Designing a minibinder for a bacterial methylated-DNA--protein-cysteine methyltransferase

The site on this bacterial methylated-DNA--protein-cysteine methyltransferase mixes loops with pieces of strand and helix, and sets greasy side chains among charged and polar ones. A binder must cover the oily patches while giving a partner to any polar group it takes away from water.

Target sequence: MQIDTYNTPIGFIELSHNNNVLYRLNFVSKDNGSKSDFGNMVYKQLCEYFNGERKYFEIAYELIGTSFQKNVWNALLKISYGQTRSYKDIAIDIASPKAFRAVGMANNKNPIPIIVPCHRVIGSDGGLVGYGGGLDIKIKLLQLEGVAI

Starting binder, 63 residues: QDEYPYPIEVTVRLPDGEVRTLYFTRVRRAHSTDDDADRAAIEYLRRPLENIRAEAEARLRAQ

Computed backbone of the complex, before any changes:
């Protein structure tokens, strides 16, 4: 497992990868100085996204978690750039319509935010609830994508 | 020409019995087909999948 750190418009991020597969993107407060060819490629795509030049990522990744968590994360992948879904919508999509709190927990446990778009899930009333990197980052990502908040 | 995401997942059973799933999204362009997007994703994933398989084979030899 290699761990690289990059500076982005939303702060430092940590990329965990192995064999050209991304496993984790964390929001961190410190630059550890590590860089790699794979990390540089991911970072380039993130920069393009933050500049408004890229809407979708072409990066290989693996999602490690429980079957329920992976069902939630797979449902997130269907949410297009600039669109949102409610936690209730996701619970219905995974055939667990009463599990909206568990969906929120799984959404916050997303190992690869931004690329797996957990920021695109909001409350049914349009309210913002929880985000693994903090609500400030969620707001910035939604505004970048042109979502009225 | 609008971008259209074409998500692909590949599930493999490794020699040690472990099951792994890799994800890749190909961005479809107006002039490309679904077959073109599939082929590009398979080529992108080929080396990662070979490496994961080689690691599983090495684990079996070390047991």
């Amino acid at each position: 497992m290699q761990i690289d750190t990059y500076n982005t418009p939303i702060g430092f991020i940590e990329l965990s990868h192995n064999n050209n597969v991304l496993y984790r993107l964390n929001f961190v407060s410190k630059d550890n100085g590590s860089k790699s060819d794979f990390g540089n490629m991911v970072y380039k795509q993130l920069c393009e996204y933050f500049n408004g030049e890229r809407k979708y990522f072409e990066i290989a990744y693996e999602l490690i978690g429980t079957s329920f968590q992976k069902n939630v994360w797979n449902a997130l992948l269907k949410i297009s750039y600039g669109q949102t879904r409610s936690y209730k919508d996701i619970a219905i999509d995974i055939a667990s319509p009463k599990a909206f709190r568990a969906v929120g927990m799984a959404n916050n446990k997303n190992p690869i935010p931004i690329i797996v778009p957990c920021h695109r899930v909001i409350g049914s009333d349009g309210g913002l609830v929880g985000y693994g990197g903090g609500l400030d980052i969620k707001i910035k990502l939604l505004q970048l994508e042109g979502v009225a908040i | 020409q609008d971008e259209y995401p074409y998500p692909i997942e590949v599930t493999v059973r490794l020699p040690d019995g472990e099951v792994r799933t890799l994800y890749f999204t190909r961005v479809r362009r107006a002039h490309s087909t679904d077959d073109d997007a599939d082929r590009a994703a398979i080529e992108y994933l080929r080396r990662p999948l070979e490496n994961i398989r080689a690691e599983a084979e090495a684990r079996l030899r070390a047991q």

Nothing here has been tested in the lab: structures and effects on binding alike are a model's predictions. Each trial swaps residues in the incumbent, the best design so far, and is compared with it. Swapped residues always belong to the binder.

Trial 1. Q: What comes of Glu3 to Lys in the first strand, with Arg20 to Glu and Phe24 to Met in the second? A: Predicted affinity is far lower, and the variant cannot be placed with confidence. In the incumbent, Glu3 grazes target Lys55 and Tyr56, Phe24 rests on target Glu58, Ile59 and Ala60, and Arg20 forms a salt bridge with target Glu62. Putting an acid opposite Glu62 plausibly turns attraction into repulsion, though any of the swaps could contribute.

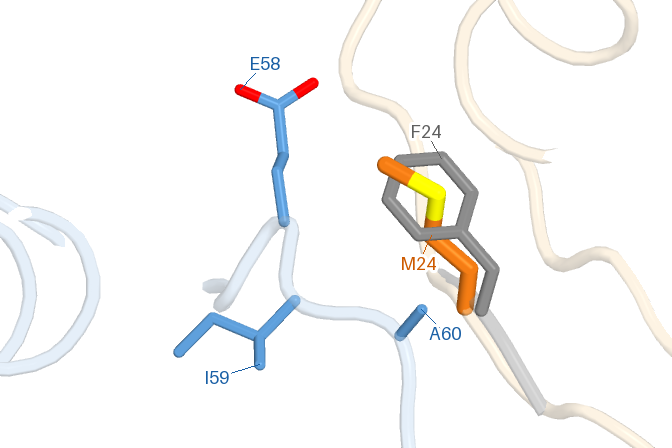
Phe24 to Met beside target Glu58, Ile59 and Ala60, with the old side chain gray, the new one orange and target residues blue. Only one of the repeated predictions is pictured each time, with dashes for its possible hydrogen bonds; a bond that most other predictions lack is treated as absent in the text.

Trial 2. Q: How does Leu22 to Gln, in the second strand, fare? A: It is predicted to diminish binding sharply. Like leucine, glutamine lies against target Val21 and Glu62, and it adds a hydrogen bond to Glu62. However, the hydrogen bonds from binder Arg20 to target Tyr23 and binder Glu55 to target Asn19 disappear. A polar amide is probably poor cover for the greasy Val21.

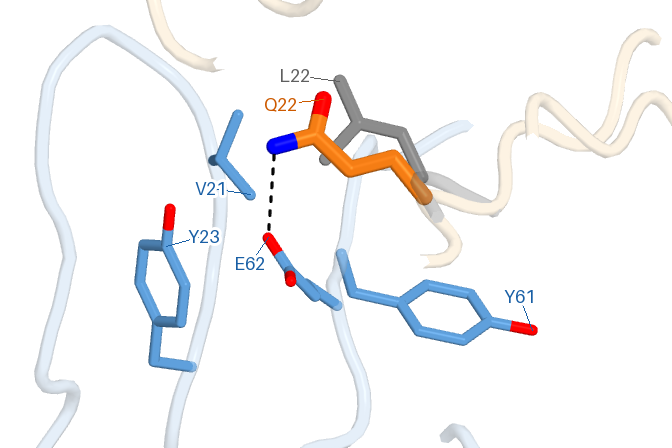
Leu22 to Gln, with target Val21, Tyr23, Tyr61 and Glu62.

Trial 3. Q: What does Pro48 to Leu do in the helix? A: Predicted affinity is higher, and this becomes the incumbent. Both residues touch target Val21, while binder Arg20 loses its hydrogen bond to target Tyr23 and binder Tyr44 leaves target Ala60. The contacts alone do not explain the gain. Leucine may cover Val21 better, and it restores a backbone NH that could steady the helix.

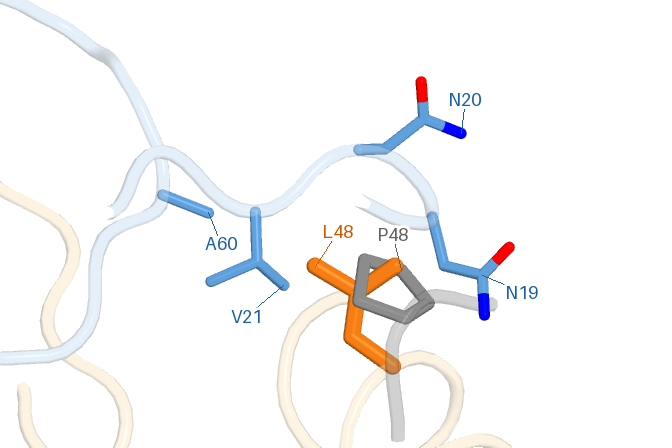
Pro48 to Leu, with target Asn19, Asn20, Val21 and Ala60.

Trial 4. Q: What follows from Tyr4 to Phe, Phe24 to Tyr and Thr25 to Lys, all in the strands? A: The trio is predicted to diminish binding greatly. Position 4 loses a faint touch on target Tyr56, and Tyr24 keeps the phenylalanine's partners. Lys25 leans on target Tyr56, where threonine only brushed target residues 57 to 59 and Tyr61. Binder Glu3 and Arg20 even gain contacts, so the cause is unclear; partly burying the new charge or hydroxyl may be costly.

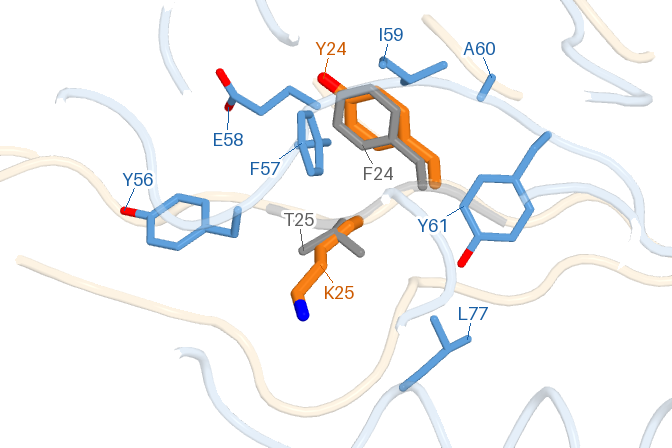
Phe24 to Tyr and Thr25 to Lys, with target Tyr56 through Tyr61 and Leu77.

Trial 5. Q: What happens with Phe24 to Pro alone? A: Predicted affinity is much lower, with no dependable bound arrangement. The swap removes the ring that lay on target Glu58, Ile59 and Ala60. Proline also lacks a backbone NH and fits strands poorly, so it may distort neighbouring binder Tyr23, whose backbone pairs with target Tyr61.

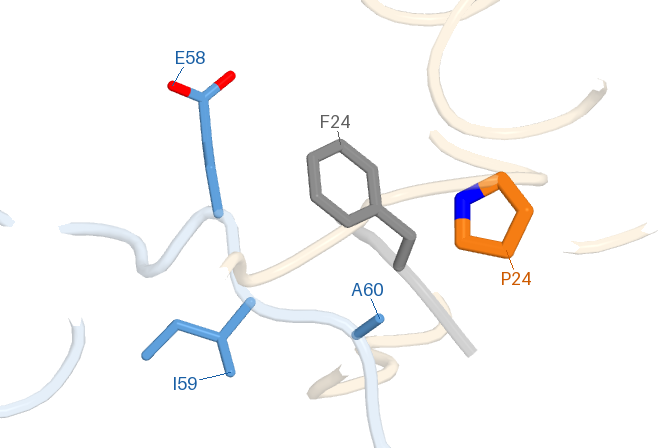
Phe24 to Pro, overlaid on the earlier design's pose, with target Glu58, Ile59 and Ala60.

Trial 6. Q: How do Tyr23 to Gln and Phe24 to Val in the second strand, plus Thr33 to Val in a loop, compare with the incumbent? A: They are predicted to boost binding, and all are carried forward. Gln23 keeps the backbone pairing with target Tyr61 and the hydrogen bond to target Asn74, but leaves target Leu63. Val24 retains target Glu58 and Ile59 without Ala60, and position 33 stays off the interface. Binder Val27 lets go of target Glu58, while binder Glu3 gains target Tyr56 and Ser80, and binder Pro5 reaches target Lys78. Smaller side chains may let the first strand settle closer, though no single swap can be credited.

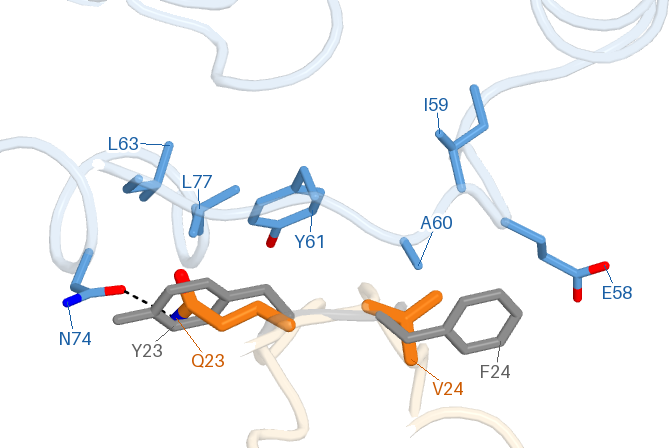
Tyr23 to Gln and Phe24 to Val, with target Glu58 through Tyr61, Leu63, Asn74 and Leu77.

Trial 7. Q: What is the effect of Pro5 to Gln, Pro7 to Ile and Val27 to Tyr, across both strands? A: Predicted affinity is far lower, and no reliable complex emerges. Pro5 had nestled against target Tyr56, Lys78 and Ser80, Pro7 against target Leu77, and Val27 against target Tyr56. These compact nonpolar residues may fit where larger ones cannot, and the prolines may also hold the strand's shape.

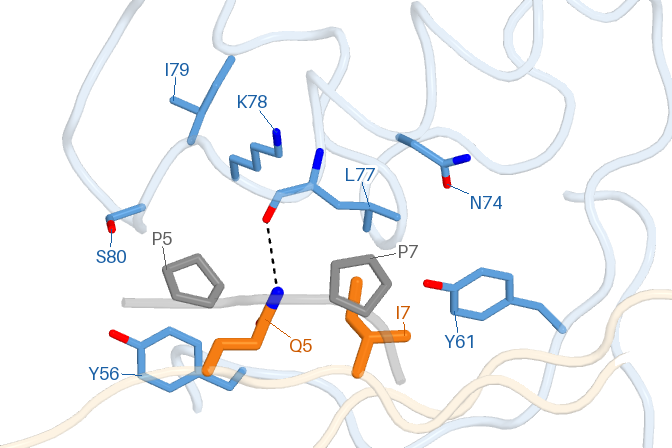
Pro5 to Gln and Pro7 to Ile, with target Tyr56, Tyr61, Asn74 and Leu77 through Ser80.

Trial 8. Q: What about Val12 to Thr and Thr25 to Leu in the strands, with Asn51 to Val in the helix? A: Predicted affinity is higher, making this the new incumbent. Leu25 trades threonine's hydrogen bond to target Tyr61 for contact with target Tyr56 and Leu77, and binder Gln23 picks up a hydrogen bond to Tyr61. Val51 sits against target Asn19, which asparagine only skimmed; position 12 makes no lasting contact. Better nonpolar coverage is a likely reason, but the swaps are not separated here.

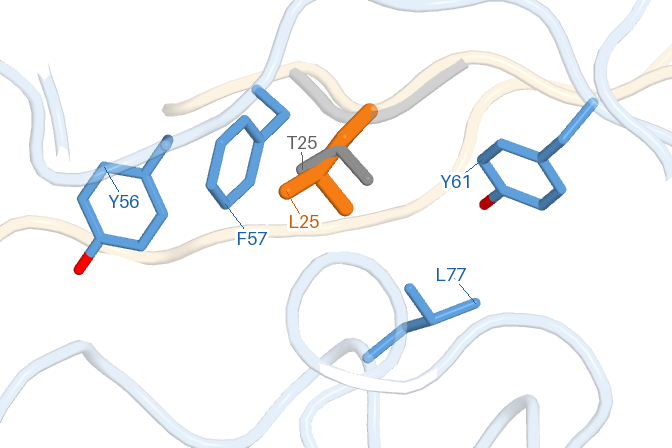
Thr25 to Leu, with target Tyr56, Phe57, Tyr61 and Leu77.

Trial 9. Q: How does the binder take Thr11 to Ser in the first strand, with Asp36 to Glu and Glu43 to Ala in the helix? A: The set is predicted to diminish binding severely, leaving its placement uncertain. None of these positions steadily touches the target in the incumbent, so contacts offer no explanation. An effect on the binder's own fold is possible.

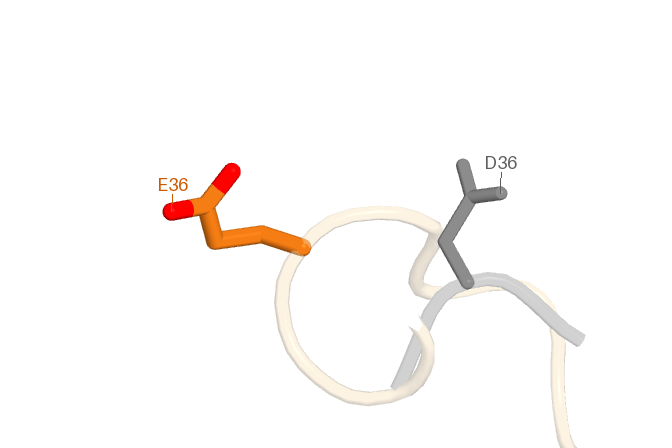
Asp36 to Glu, overlaid on the earlier design's pose, with no target residue near enough to draw.

Trial 10. Q: What does Leu60 to Ala do near the end of the helix? A: Predicted affinity is about the same, and the incumbent stays. Neither residue holds a contact with the target, and alanine suits a helix well.

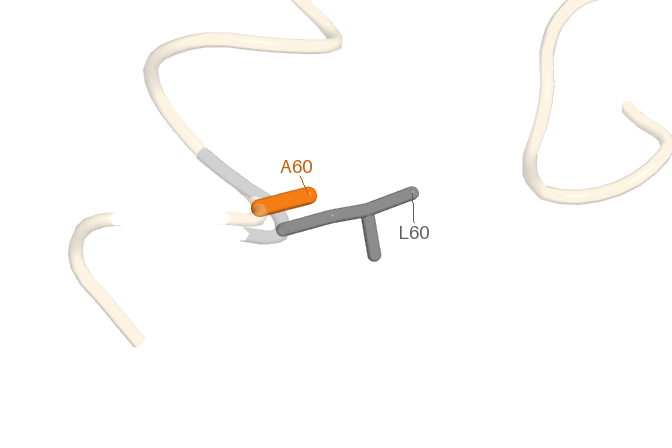
Leu60 to Ala, with no target residue close enough to show.

Trial 11. Q: What comes of Arg13 to Glu in the first strand? A: Predicted binding is essentially unchanged, so the swap is not kept. Position 13 is off the interface with either charge. A hydrogen bond appears between binder Gln1 and target Ser80, without evident benefit.

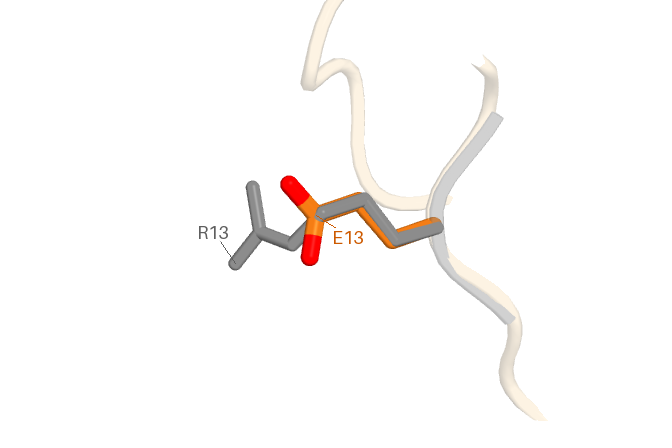
Arg13 to Glu, with no target residue within drawing range.

Trial 12. Q: How do Asp2 to Asn and Asp16 to Ser in loops, with Val19 to Ile in the second strand, fare? A: They leave predicted affinity level, and the incumbent stands. None engages the target steadily before or after, which may be why shedding two negative charges matters little.

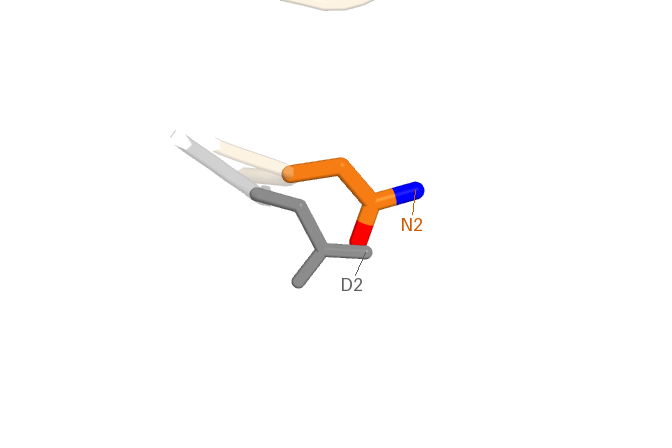
Asp2 to Asn, with no target residue near enough to appear.

Trial 13. Q: What happens with Leu25 to Val in the second strand? A: Predicted affinity is lower. Leucine presses on target Tyr56 and Leu77, whereas valine only grazes target Phe57, Glu58, Tyr61 and Leu77. Binder Glu3 loses its hold on target Tyr56 and Ser80, and binder Gln23 loses a hydrogen bond to target Tyr61. A new salt bridge from binder Arg26 to target Glu58 does not compensate. This single swap suggests that the patch needs leucine's reach as well as its greasiness.

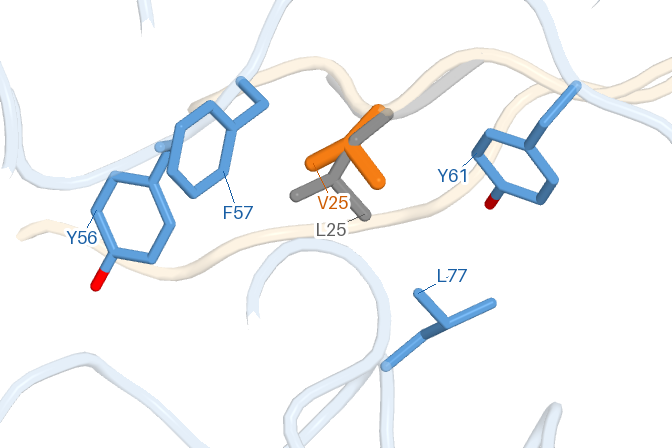
Leu25 to Val, with target Tyr56, Phe57, Tyr61 and Leu77.

Trial 14. Q: What is the result of Tyr44 to His in the helix? A: Predicted affinity hardly moves, and tyrosine is retained. Its ring rests on target Ala60, which the smaller histidine scarcely reaches, so that contact seems to contribute little.

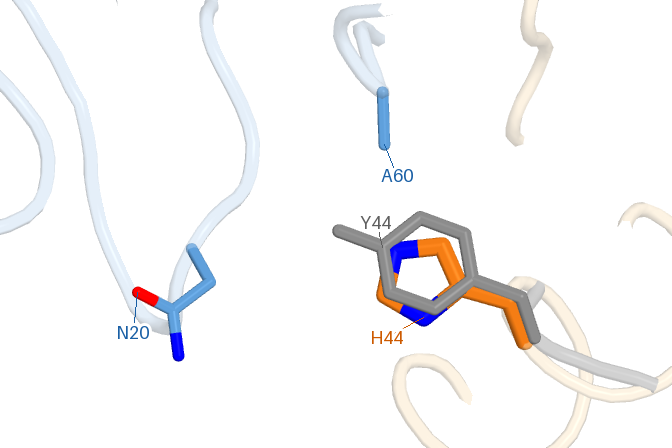
Tyr44 to His, with target Asn20 and Ala60.

Trial 15. Q: What follows from Val10 to Ala in the first strand, His31 to Gly in a loop and Ala37 to Gly in the helix? A: No real change in binding is predicted, and none is adopted. These positions lack steady target contacts in both designs, so the trimming takes nothing directly from the interface.

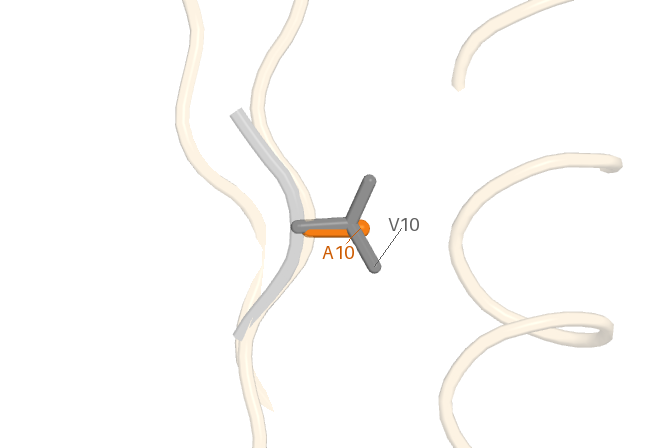
Val10 to Ala, with no target residue close enough to draw.

Trial 16. Q: What do Thr21 to Asn, Gln23 to Met and Val24 to Phe do to the second strand? A: They are predicted to diminish binding heavily, and the model finds no convincing way to seat the variant. Thr21 had made a backbone hydrogen bond with target Glu62, Gln23 had hydrogen-bonded to target Tyr61 and Asn74, and Val24 had touched target Glu58. Methionine cannot replace the amide's hydrogen bonds, and asparagine favors strands less than threonine. Phe24 was accommodated in earlier incumbents, so any harm from it would depend on context.

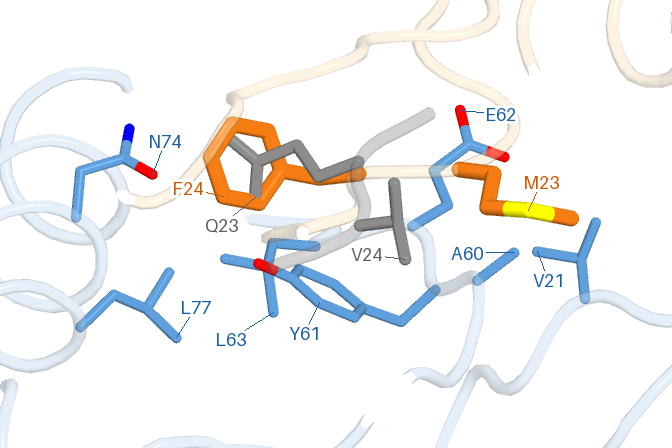
Gln23 to Met and Val24 to Phe, overlaid on the earlier design's pose, with target Val21, Ala60 through Leu63, Asn74 and Leu77.

Trial 17. Q: How does the helix respond to Tyr44 to Arg, Leu45 to Asp and Glu55 to Lys? A: Predicted affinity is much lower, with no trustworthy position for the binder. Tyr44 had rested on target Ala60, Leu45 had just brushed it, and Glu55 had hydrogen-bonded to target Asn19. Charging two uncharged positions and reversing a third may upset the interface or the fold; the individual effects are unknown.

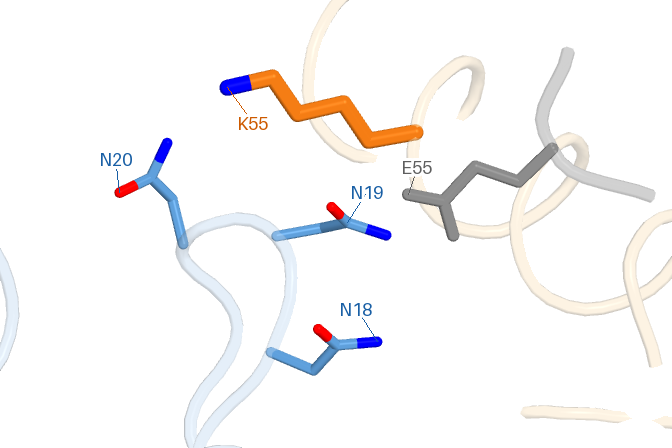
Glu55 to Lys, overlaid on the earlier design's pose, with target Asn18, Asn19 and Asn20.

Trial 18. Q: What does Glu50 to Ala do in the helix? A: Predicted affinity holds about steady, and the incumbent remains. Neither side chain has a lasting target contact. The hydrogen bond from binder Gln1 to target Ser80 turns up again, with no clear gain.

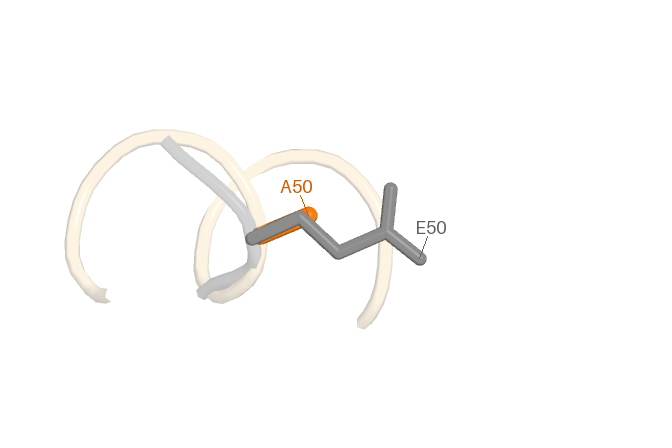
Glu50 to Ala, with no target residue near enough to show.

The best design overall is the one from trial 8, which also carries the swaps of trials 3 and 6. Its predicted affinity is far higher than the starting binder's, and its interface is modelled with confidence.

Final sequence: QDEYPYPIEVTTRLPDGEVRTLQVLRVRRAHSVDDDADRAAIEYLRRLLEVIRAEAEARLRAQ

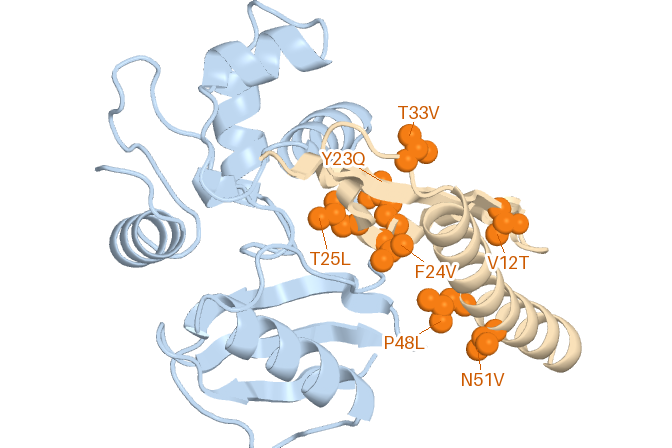
The whole final complex, with the target pale blue, the binder pale orange and side chains that differ from the start as orange spheres.

The predictions favor a binder whose second strand lies along target Tyr61 and Glu62, held by backbone hydrogen bonds from binder positions 21 and 23. Around that pairing, they favor binder Arg20 opposite target Glu62, a small strand-forming residue such as valine at 24, and a side chain at 23 that can hydrogen-bond to target Asn74. Those three preferences rest on combined swaps.

Single swaps give firmer support to leucines at binder positions 22 and 48, over target Val21, and at 25, reaching target Tyr56 and Leu77. The best design also sets compact Pro5, Pro7 and Val27 against the Tyr56 and Leu77 region, bonds the backbone of Glu3 to target Ser80, and meets target Asn19 with Val51 and Glu55.

The predictions argue against glutamine at binder position 22, proline at 24 and shortening Leu25 to valine. Less certainly, they discourage an acid at 20, bulkier residues at 5, 7 and 27, and new charges at 44 and 45. An added hydrogen bond or salt bridge does not appear to make up for lost nonpolar fit. Swaps away from the interface are mostly neutral in these predictions, but cannot be assumed harmless.